Student: The target is a bacterial DUF86 domain-containing protein: MVSVEKITDKFSQLDEFLLILKGMQSTPLEAFLGDKILIGSAKYYLQVSIECCLDIANHIIAAETFRAPRDYADSFKVLEEHAILNADQGIKLRQMAKFRNRLVHLYGEIDDAYLYEFVSKDLQDILDFKKVIAAKFLTPPEASSNESPQRR

The starting binder is a nanobody: EVQLVESGGGLVKPGGSLRLSCAASGRTSRIKIMAWFRQAPGKEREFVSAITGAGYARYADSVKGRFTISRDNAKNSLYLQMNSLRAEDTAVYYCAATYDYGNPRREELYEYWGQGTLVTVSS

A model of the two together, with the target as the first chain:
């Protein structure tokens, strides 16, 4: 069975990481490019944010006894196959898994201005994943729908 | 699911100019990086230039100052303005695109490729 506690714990970790990444958006590009510590932090917090999404996906796959994914990107394809993600989200998240592999295996292979563009423009894809997972697994079906606000 | 079609290749004398175009169709709204690569006869395909949707451009050292890449996101089109052309610029030029933000100089980053357009720089 899908564990609400495991998903909620991963969301808390992810929120912490995203707060740090969003804080970097206020740094102008030229200052970001001149700060090796900030660049390294951006790479790390993107990596662990994407890993949180993968951990959630793999927990759901295991708990629902879906087919075993062949690689990290395939975890999001499995969720798409089961209509947990729509096709657009599936594409975005599979590309994000490939990007995570570059962060881990190909250090120095990511252009720092392009890293900044990801931090500036593409964190919403992670927030949208959280929203869909919360709606499908953390919100009781019709008996409790509309219980707002959420306590977080 | 992205199709890329290059145009604008041709024969030009040394010192001349050409402008290459690449039209993208299909699922273009998620393209992160578009690029030009080129392959001279008997040589490996090499990076020429790349650009993101926000306009962050990169160039191979051999073309800096002579080539200008640009992108029209509304038209889903990529351009390469090539000035001060040299015999060494003779090659088939390929348009490439990816949904990924990896190293734009790496051929392996790009998921989608055009069929190429020939540029010949000769007297």
């Amino acid at each position: 069975m899908v564990s609400v506690e495991k998903i909620t714990d991963k969301f808390s970790q992810l929120d912490e990481f995203l707060l740090i990444l969003k804080g970097m958006q206020s740094t102008p590009l030229e200052a970001f490019l001149g700060d090796k510590i900030l660049i390294g932090s951006a790479k790390y917090y993107l990596q662990v944010s994407i890993e949180c999404c993968l951990d959630i996906a793999n927990h759901i796959i295991a708990a629902e006894t879906f087919r075993a994914p062949r690689d990290y990107a395939d975890s999001f394809k499995v969720l798409e196959e089961h209509a947990i993600l729509n096709a657009d989200q599936g594409i975005k998240l599979r590309q994000m898994a490939k990007f995570r592999n570059r962060l881990v295996h190909l250090y120095g292979e990511i252009d720092d201005a392009y890293l900044y563009e990801f931090v500036s423009k593409d964190l919403q894809d992670i927030l949208d994943f959280k929203k869909v997972i919360a709606a499908k697994f953390l919100t009781p079906p019709e008996a409790s729908s509309n219980e707002s606000p959420q306590r977080r | 699911e992205v199709q890329l079609v290059e145009s604008g290749g041709g024969l030009v004398k040394p010192g001349g100019s050409l402008r290459l175009s690449c039209a993208a169709s299909g699922r273009t709204s998620r393209i992160k990086i578009m690029a030009w690569f080129r392959q001279a006869p008997g040589k490996e395909r090499e990076f020429v230039s790349a650009i993101t949707g926000a306009g962050y451009a990169r160039y191979a050292d051999s073309v800096k100052g002579r080539f200008t890449i640009s992108r029209d996101n509304a038209k889903n089109s990529l351009y390469l303005q090539m000035n001060s052309l040299r015999a060494e610029d003779t090659a088939v030029y390929y348009c490439a695109a990816t949904y990924d933000y990896g190293n734009p100089r790496r051929e392996e980053l790009y998921e989608y490729w055009g069929q190429g357009t020939l540029v010949t720089v000769s007297s």

With residues numbered sequentially along each chain, not by an antibody scheme, how does it sit?

Tutor: The structures and binding effects are all computed, not measured, and may be mistaken. The nanobody covers a helical surface and an adjoining loop. In CDR1, Arg30 pairs with target Asp88, and Lys32 with target Asp122. CDR2 lies against target Tyr114 and Glu117. In CDR3, Tyr101 nestles among target Phe99, Tyr114 and Phe118, while Asn103 follows the target's loop at Glu109.

Student: Does P104Q raise binding?

Tutor: It doesn't; it is predicted to lower it. Pro104 in CDR3 rests on target Tyr114, and with glutamine the binder cannot be placed reliably. Proline may both supply a nonpolar surface and hold the loop in shape, and it stays.

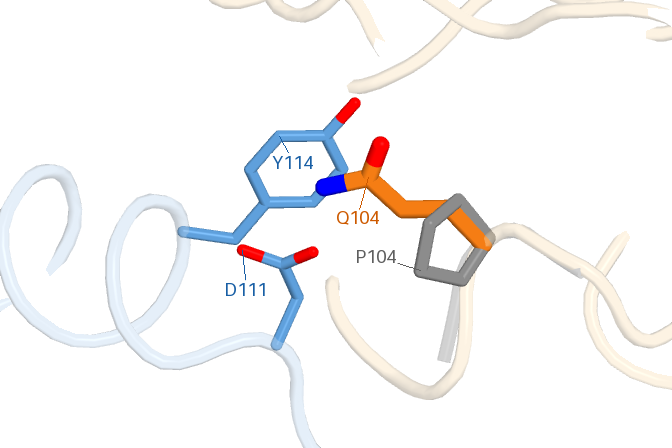
P104Q laid onto the earlier pose, with the old side chain gray, the new one orange, and target Asp111 and Tyr114 blue. In every panel, a dashed line is a polar contact in that particular model; the text follows the consensus of the predictions, so the two can differ.

Student: What does R58F do to target engagement?

Tutor: Engagement is predicted to stay about the same. Arg58 in CDR2 forms a salt bridge with target Asp111, whereas phenylalanine leans on target Ile110. The binder shifts, gaining a backbone hydrogen bond from its Gly53 to target Glu117 but losing contact between its Tyr56 and target Tyr114. These changes may cancel out, and Arg58 is kept.

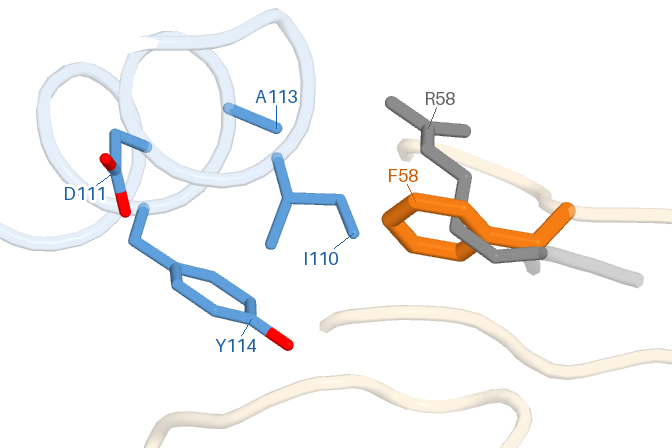
R58F beside target Ile110, Asp111, Ala113 and Tyr114.

Student: Does I33L/E111N compromise recognition of the target?

Tutor: Yes, predicted recognition suffers. Ile33 in CDR1 touches target Tyr114, while Glu111 in CDR3 hydrogen-bonds to target Gln95 and pairs with target Lys98. Shorter, neutral asparagine cannot keep that salt bridge, but the design has no dependable pose, and either mutation could be responsible. Neither is kept.

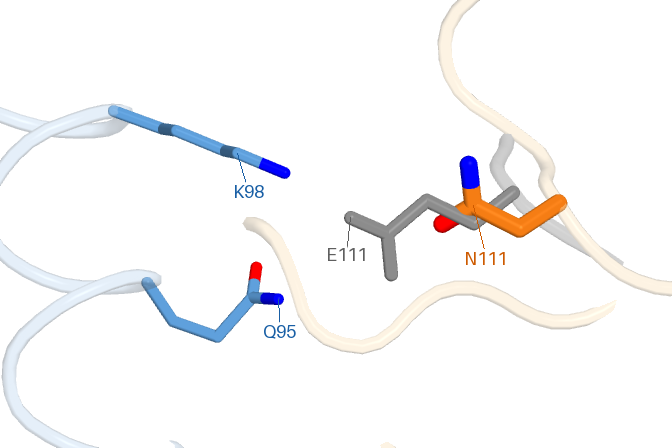
E111N beside target Gln95 and Lys98.

Student: For binding, is T52Y/N103Y an upgrade or a downgrade?

Tutor: A predicted downgrade. Thr52 in CDR2 sits against target Tyr114 and hydrogen-bonds to target Glu117; binder Asn103 bonds backbone to backbone with target Glu109. Bulky rings might crowd either spot, though the new pose is too uncertain to tell. Both mutations are dropped.

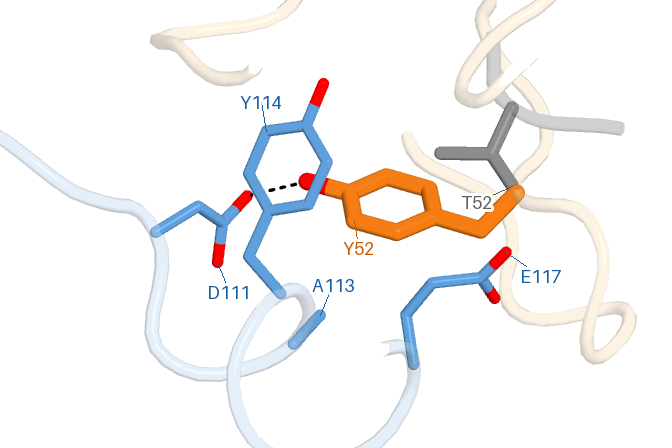
T52Y beside target Asp111, Ala113, Tyr114 and Glu117.

Student: Say whether R27N raises binding.

Tutor: It doesn't; modelled binding is essentially flat. Arg27 in CDR1 lies against target Ile91, which asparagine only grazes. That contact seems to matter little, and the start remains the best design so far.

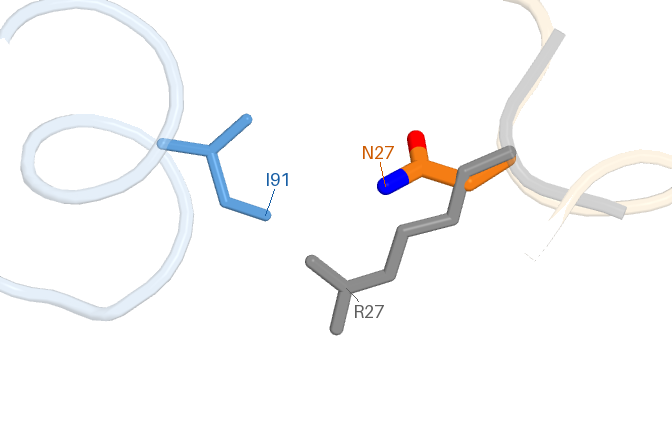
R27N beside target Ile91.

Student: Predict the consequence of R58H for engagement.

Tutor: Weaker engagement is expected. Binder Arg58 pairs with target Asp111, and the shorter, mostly neutral histidine leaves no trustworthy pose. Lost charge cannot be the whole explanation, since phenylalanine is tolerated here, perhaps through compensating packing. Arginine stays.

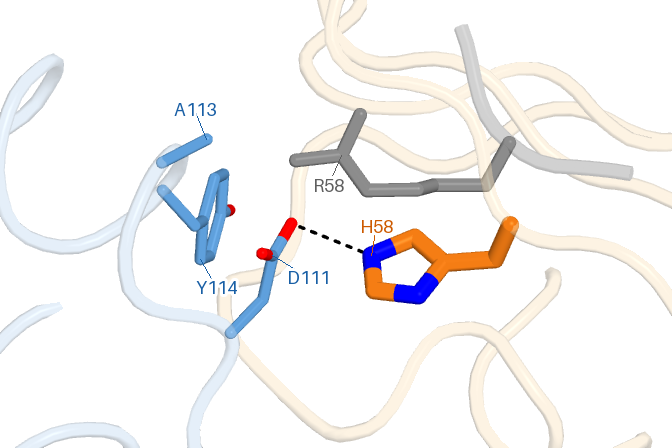
R58H beside target Asp111, Ala113 and Tyr114.

Student: Does R30L compromise recognition?

Tutor: No, predicted recognition improves. Arg30 in CDR1 pairs with target Asp88, but also brings its positive charge close to target Lys92. Leucine packs against target Ile91 and Lys92, the latter offering a long hydrocarbon stem. Less repulsion and more nonpolar contact plausibly outweigh losing both the salt bridge and a hydrogen bond from binder Tyr101 to target Glu117. This becomes the best design so far.

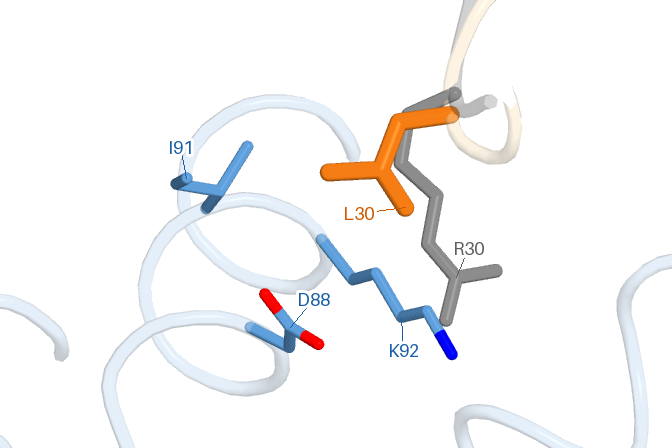
R30L beside target Asp88, Ile91 and Lys92.

Student: On that background, is Y101F an upgrade or a downgrade?

Tutor: A downgrade in computed binding. Phenylalanine still sits among the target's aromatic residues, but lacks the hydroxyl with which binder Tyr101 hydrogen-bonds to target Asp122. The ring alone appears insufficient, so tyrosine stays.

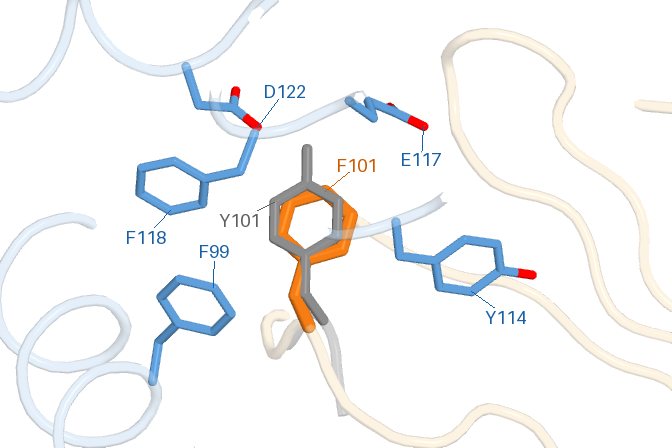
Y101F among target Phe99, Tyr114, Glu117, Phe118 and Asp122.

Student: Does G53P/D100F raise binding?

Tutor: It doesn't; predicted binding falls. In CDR2, position 53 hardly reaches target Glu117 as either glycine or proline. In CDR3, phenylalanine trades Asp100's salt bridge with target Arg102 for packing against target Gln95, Lys98 and Phe99. The cost could come from that lost polar link or from proline restricting the backbone. Neither mutation is carried forward.

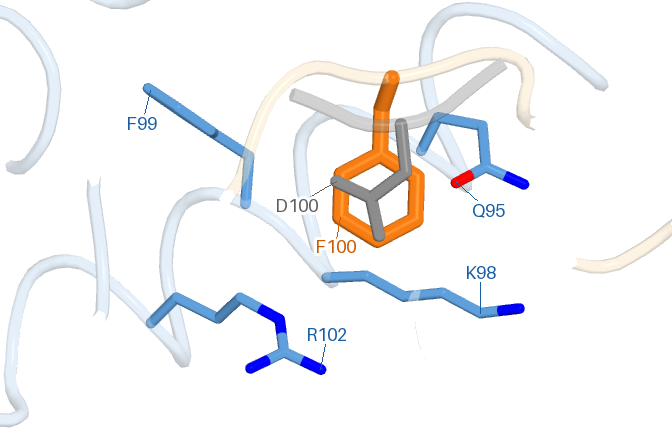
D100F beside target Gln95, Lys98, Phe99 and Arg102.

Student: What should A50Y/Y101N do to engagement?

Tutor: Much weaker engagement is predicted. Ala50 in CDR2 only brushes target Tyr114, while binder Tyr101 packs against target Phe99 and Phe118 and bonds to target Asp122. The double mutant has no reliable pose. Removing that ring is a likely cause, but added bulk at position 50 could contribute. The best design so far still carries only R30L.

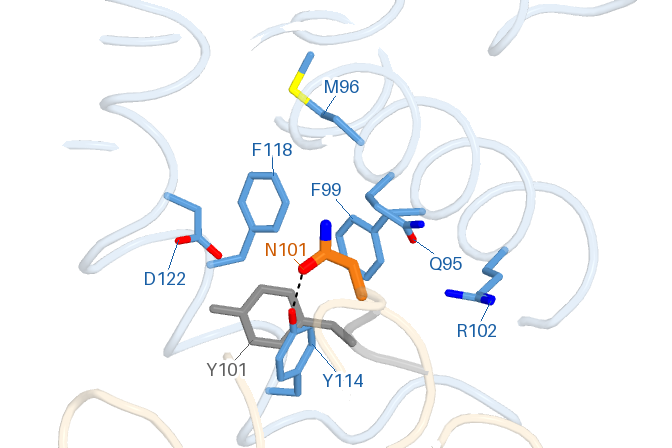
Y101N with target residues including Phe99, Tyr114, Phe118 and Asp122.

Student: Does D100S compromise recognition?

Tutor: No, modelled recognition improves greatly. Serine replaces the salt bridge to target Arg102 with a hydrogen bond and also touches target Gln95. Next door, binder Tyr101 gains a backbone hydrogen bond to that arginine and regains its bond to target Glu117, though it loses packing against target Asp122. A small, neutral side chain may let the loop settle into a better fit, which can be worth more than a charge pair. D100S joins R30L in the best design so far.

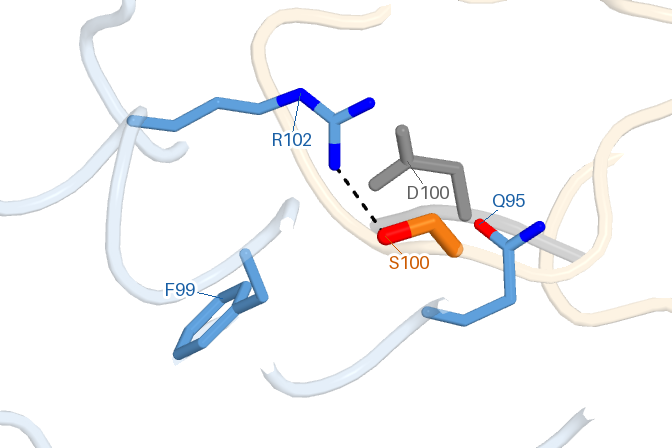
D100S beside target Gln95, Phe99 and Arg102.

Student: Is T52S/S100T an upgrade or a downgrade?

Tutor: An upgrade in predicted binding. Binder Ser52 still touches target Tyr114 and hydrogen-bonds to target Glu117, but no longer packs against it. That glutamate gains a bond to the backbone of binder Gly53 and loses the one to binder Tyr101, which again rests on target Asp122. Binder Thr100 keeps serine's contacts with target Gln95 and Arg102. Removing one methyl group and adding another may refine the fit, but their effects cannot be separated. Both are carried forward.

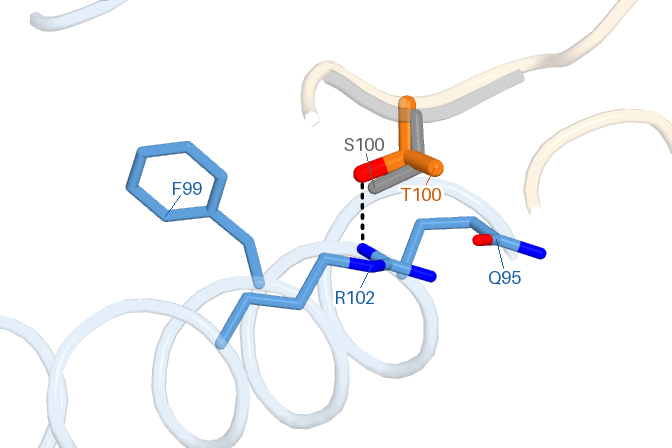
S100T beside target Gln95, Phe99 and Arg102.

Student: Say whether R27Y/T100Y raises binding.

Tutor: It doesn't; computed binding drops sharply. In the best design so far, binder Arg27 forms a salt bridge with target Asp88, which tyrosine replaces with a hydrogen bond. Binder Tyr100 lies against target Gln95 and Lys98, and target Arg102 loses its hydrogen bonds to both binder position 100 and the Tyr101 backbone. New backbone bonds to target Gln95 apparently cannot compensate. Bulk at 100 may displace CDR3, although R27Y could share the blame. Neither is kept.

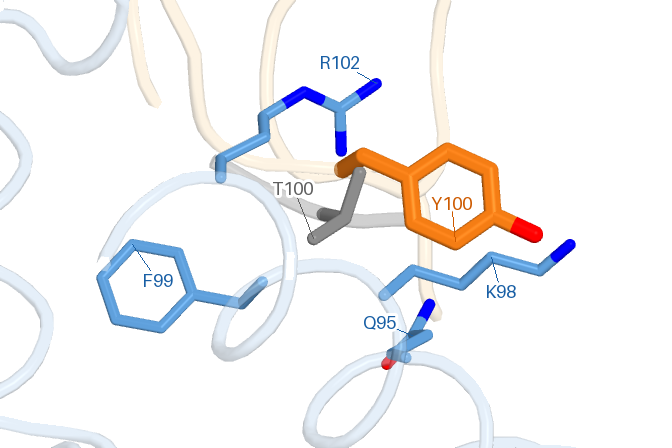
T100Y beside target Gln95, Lys98, Phe99 and Arg102.

Student: Predict how I33L/N103I affects engagement.

Tutor: It is expected to weaken. Binder Leu33 touches target Tyr114 as isoleucine does. Binder Asn103 hydrogen-bonds to the backbone of target Gly108 and Glu109, whereas Ile103 merely packs against target Glu109 and Ile110. Those lost bonds suggest this loop prefers a polar partner, but I33L is not ruled out. Both are dropped.

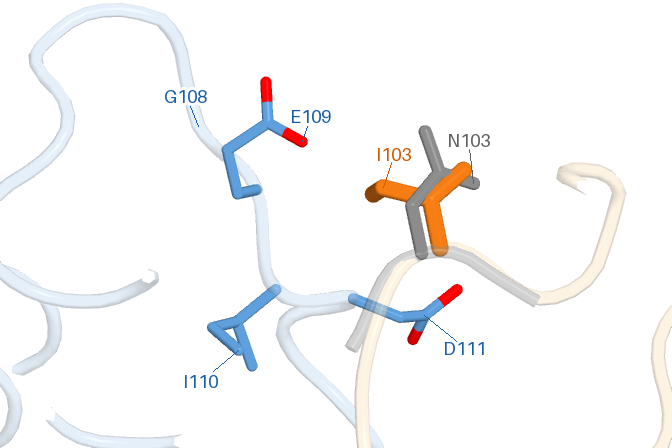
N103I beside target Gly108, Glu109, Ile110 and Asp111.

Student: Does Y101K compromise recognition?

Tutor: Yes, severely, according to the prediction. Lysine keeps binder Tyr101's contacts with target Phe99, Tyr114, Glu117 and Phe118, and even forms a salt bridge with target Asp122, so the contacts alone don't explain the drop. A flexible, charged chain probably fills this aromatic pocket poorly and is costly to remove from water. Tyrosine stays.

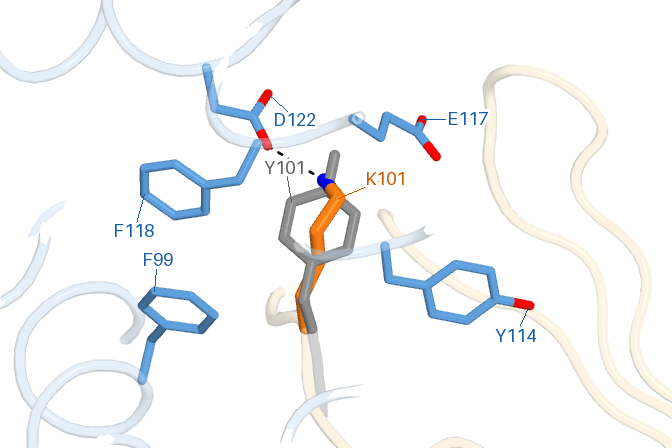
Y101K among target Phe99, Tyr114, Glu117, Phe118 and Asp122.

Student: Which design is best overall?

Tutor: R30L/T52S/D100T, which has a confidently modelled interface and is predicted to bind far better than the start: EVQLVESGGGLVKPGGSLRLSCAASGRTSLIKIMAWFRQAPGKEREFVSAISGAGYARYADSVKGRFTISRDNAKNSLYLQMNSLRAEDTAVYYCAATYTYGNPRREELYEYWGQGTLVTVSS

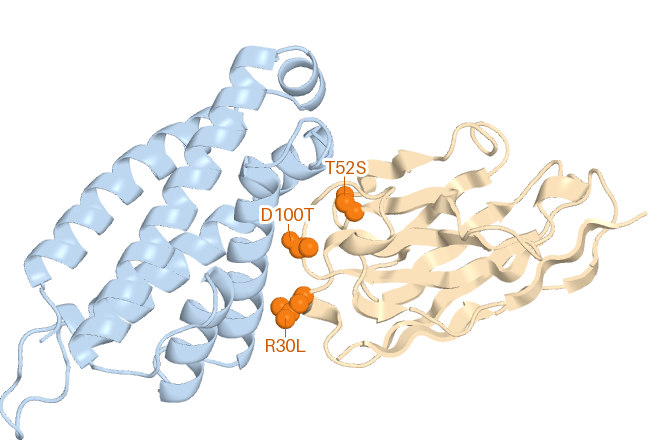
The whole final complex, with the target pale blue, the binder pale orange, and side chains that differ from the start as orange spheres.

Student: So what does this target want from a binder?

Tutor: The predictions favor tyrosine at binder position 101, with its ring among target Phe99, Tyr114 and Phe118 and its hydroxyl at target Asp122. They favor a small, neutral hydrogen-bonding residue at binder position 100, facing target Arg102, and leucine at 30, against target Ile91 and Lys92. The best design also has a small hydroxyl side chain at 52 for target Glu117, Asn103 along the target's loop, and Pro104 on target Tyr114.

Binder position 27 tolerates asparagine, and 58 accepts phenylalanine but not histidine. The predictions argue against arginine at 30, aspartate at 100, and replacing Tyr101 or Pro104. Large rings at 52, 100 and 103 also look unfavorable, though that evidence comes only from paired mutations.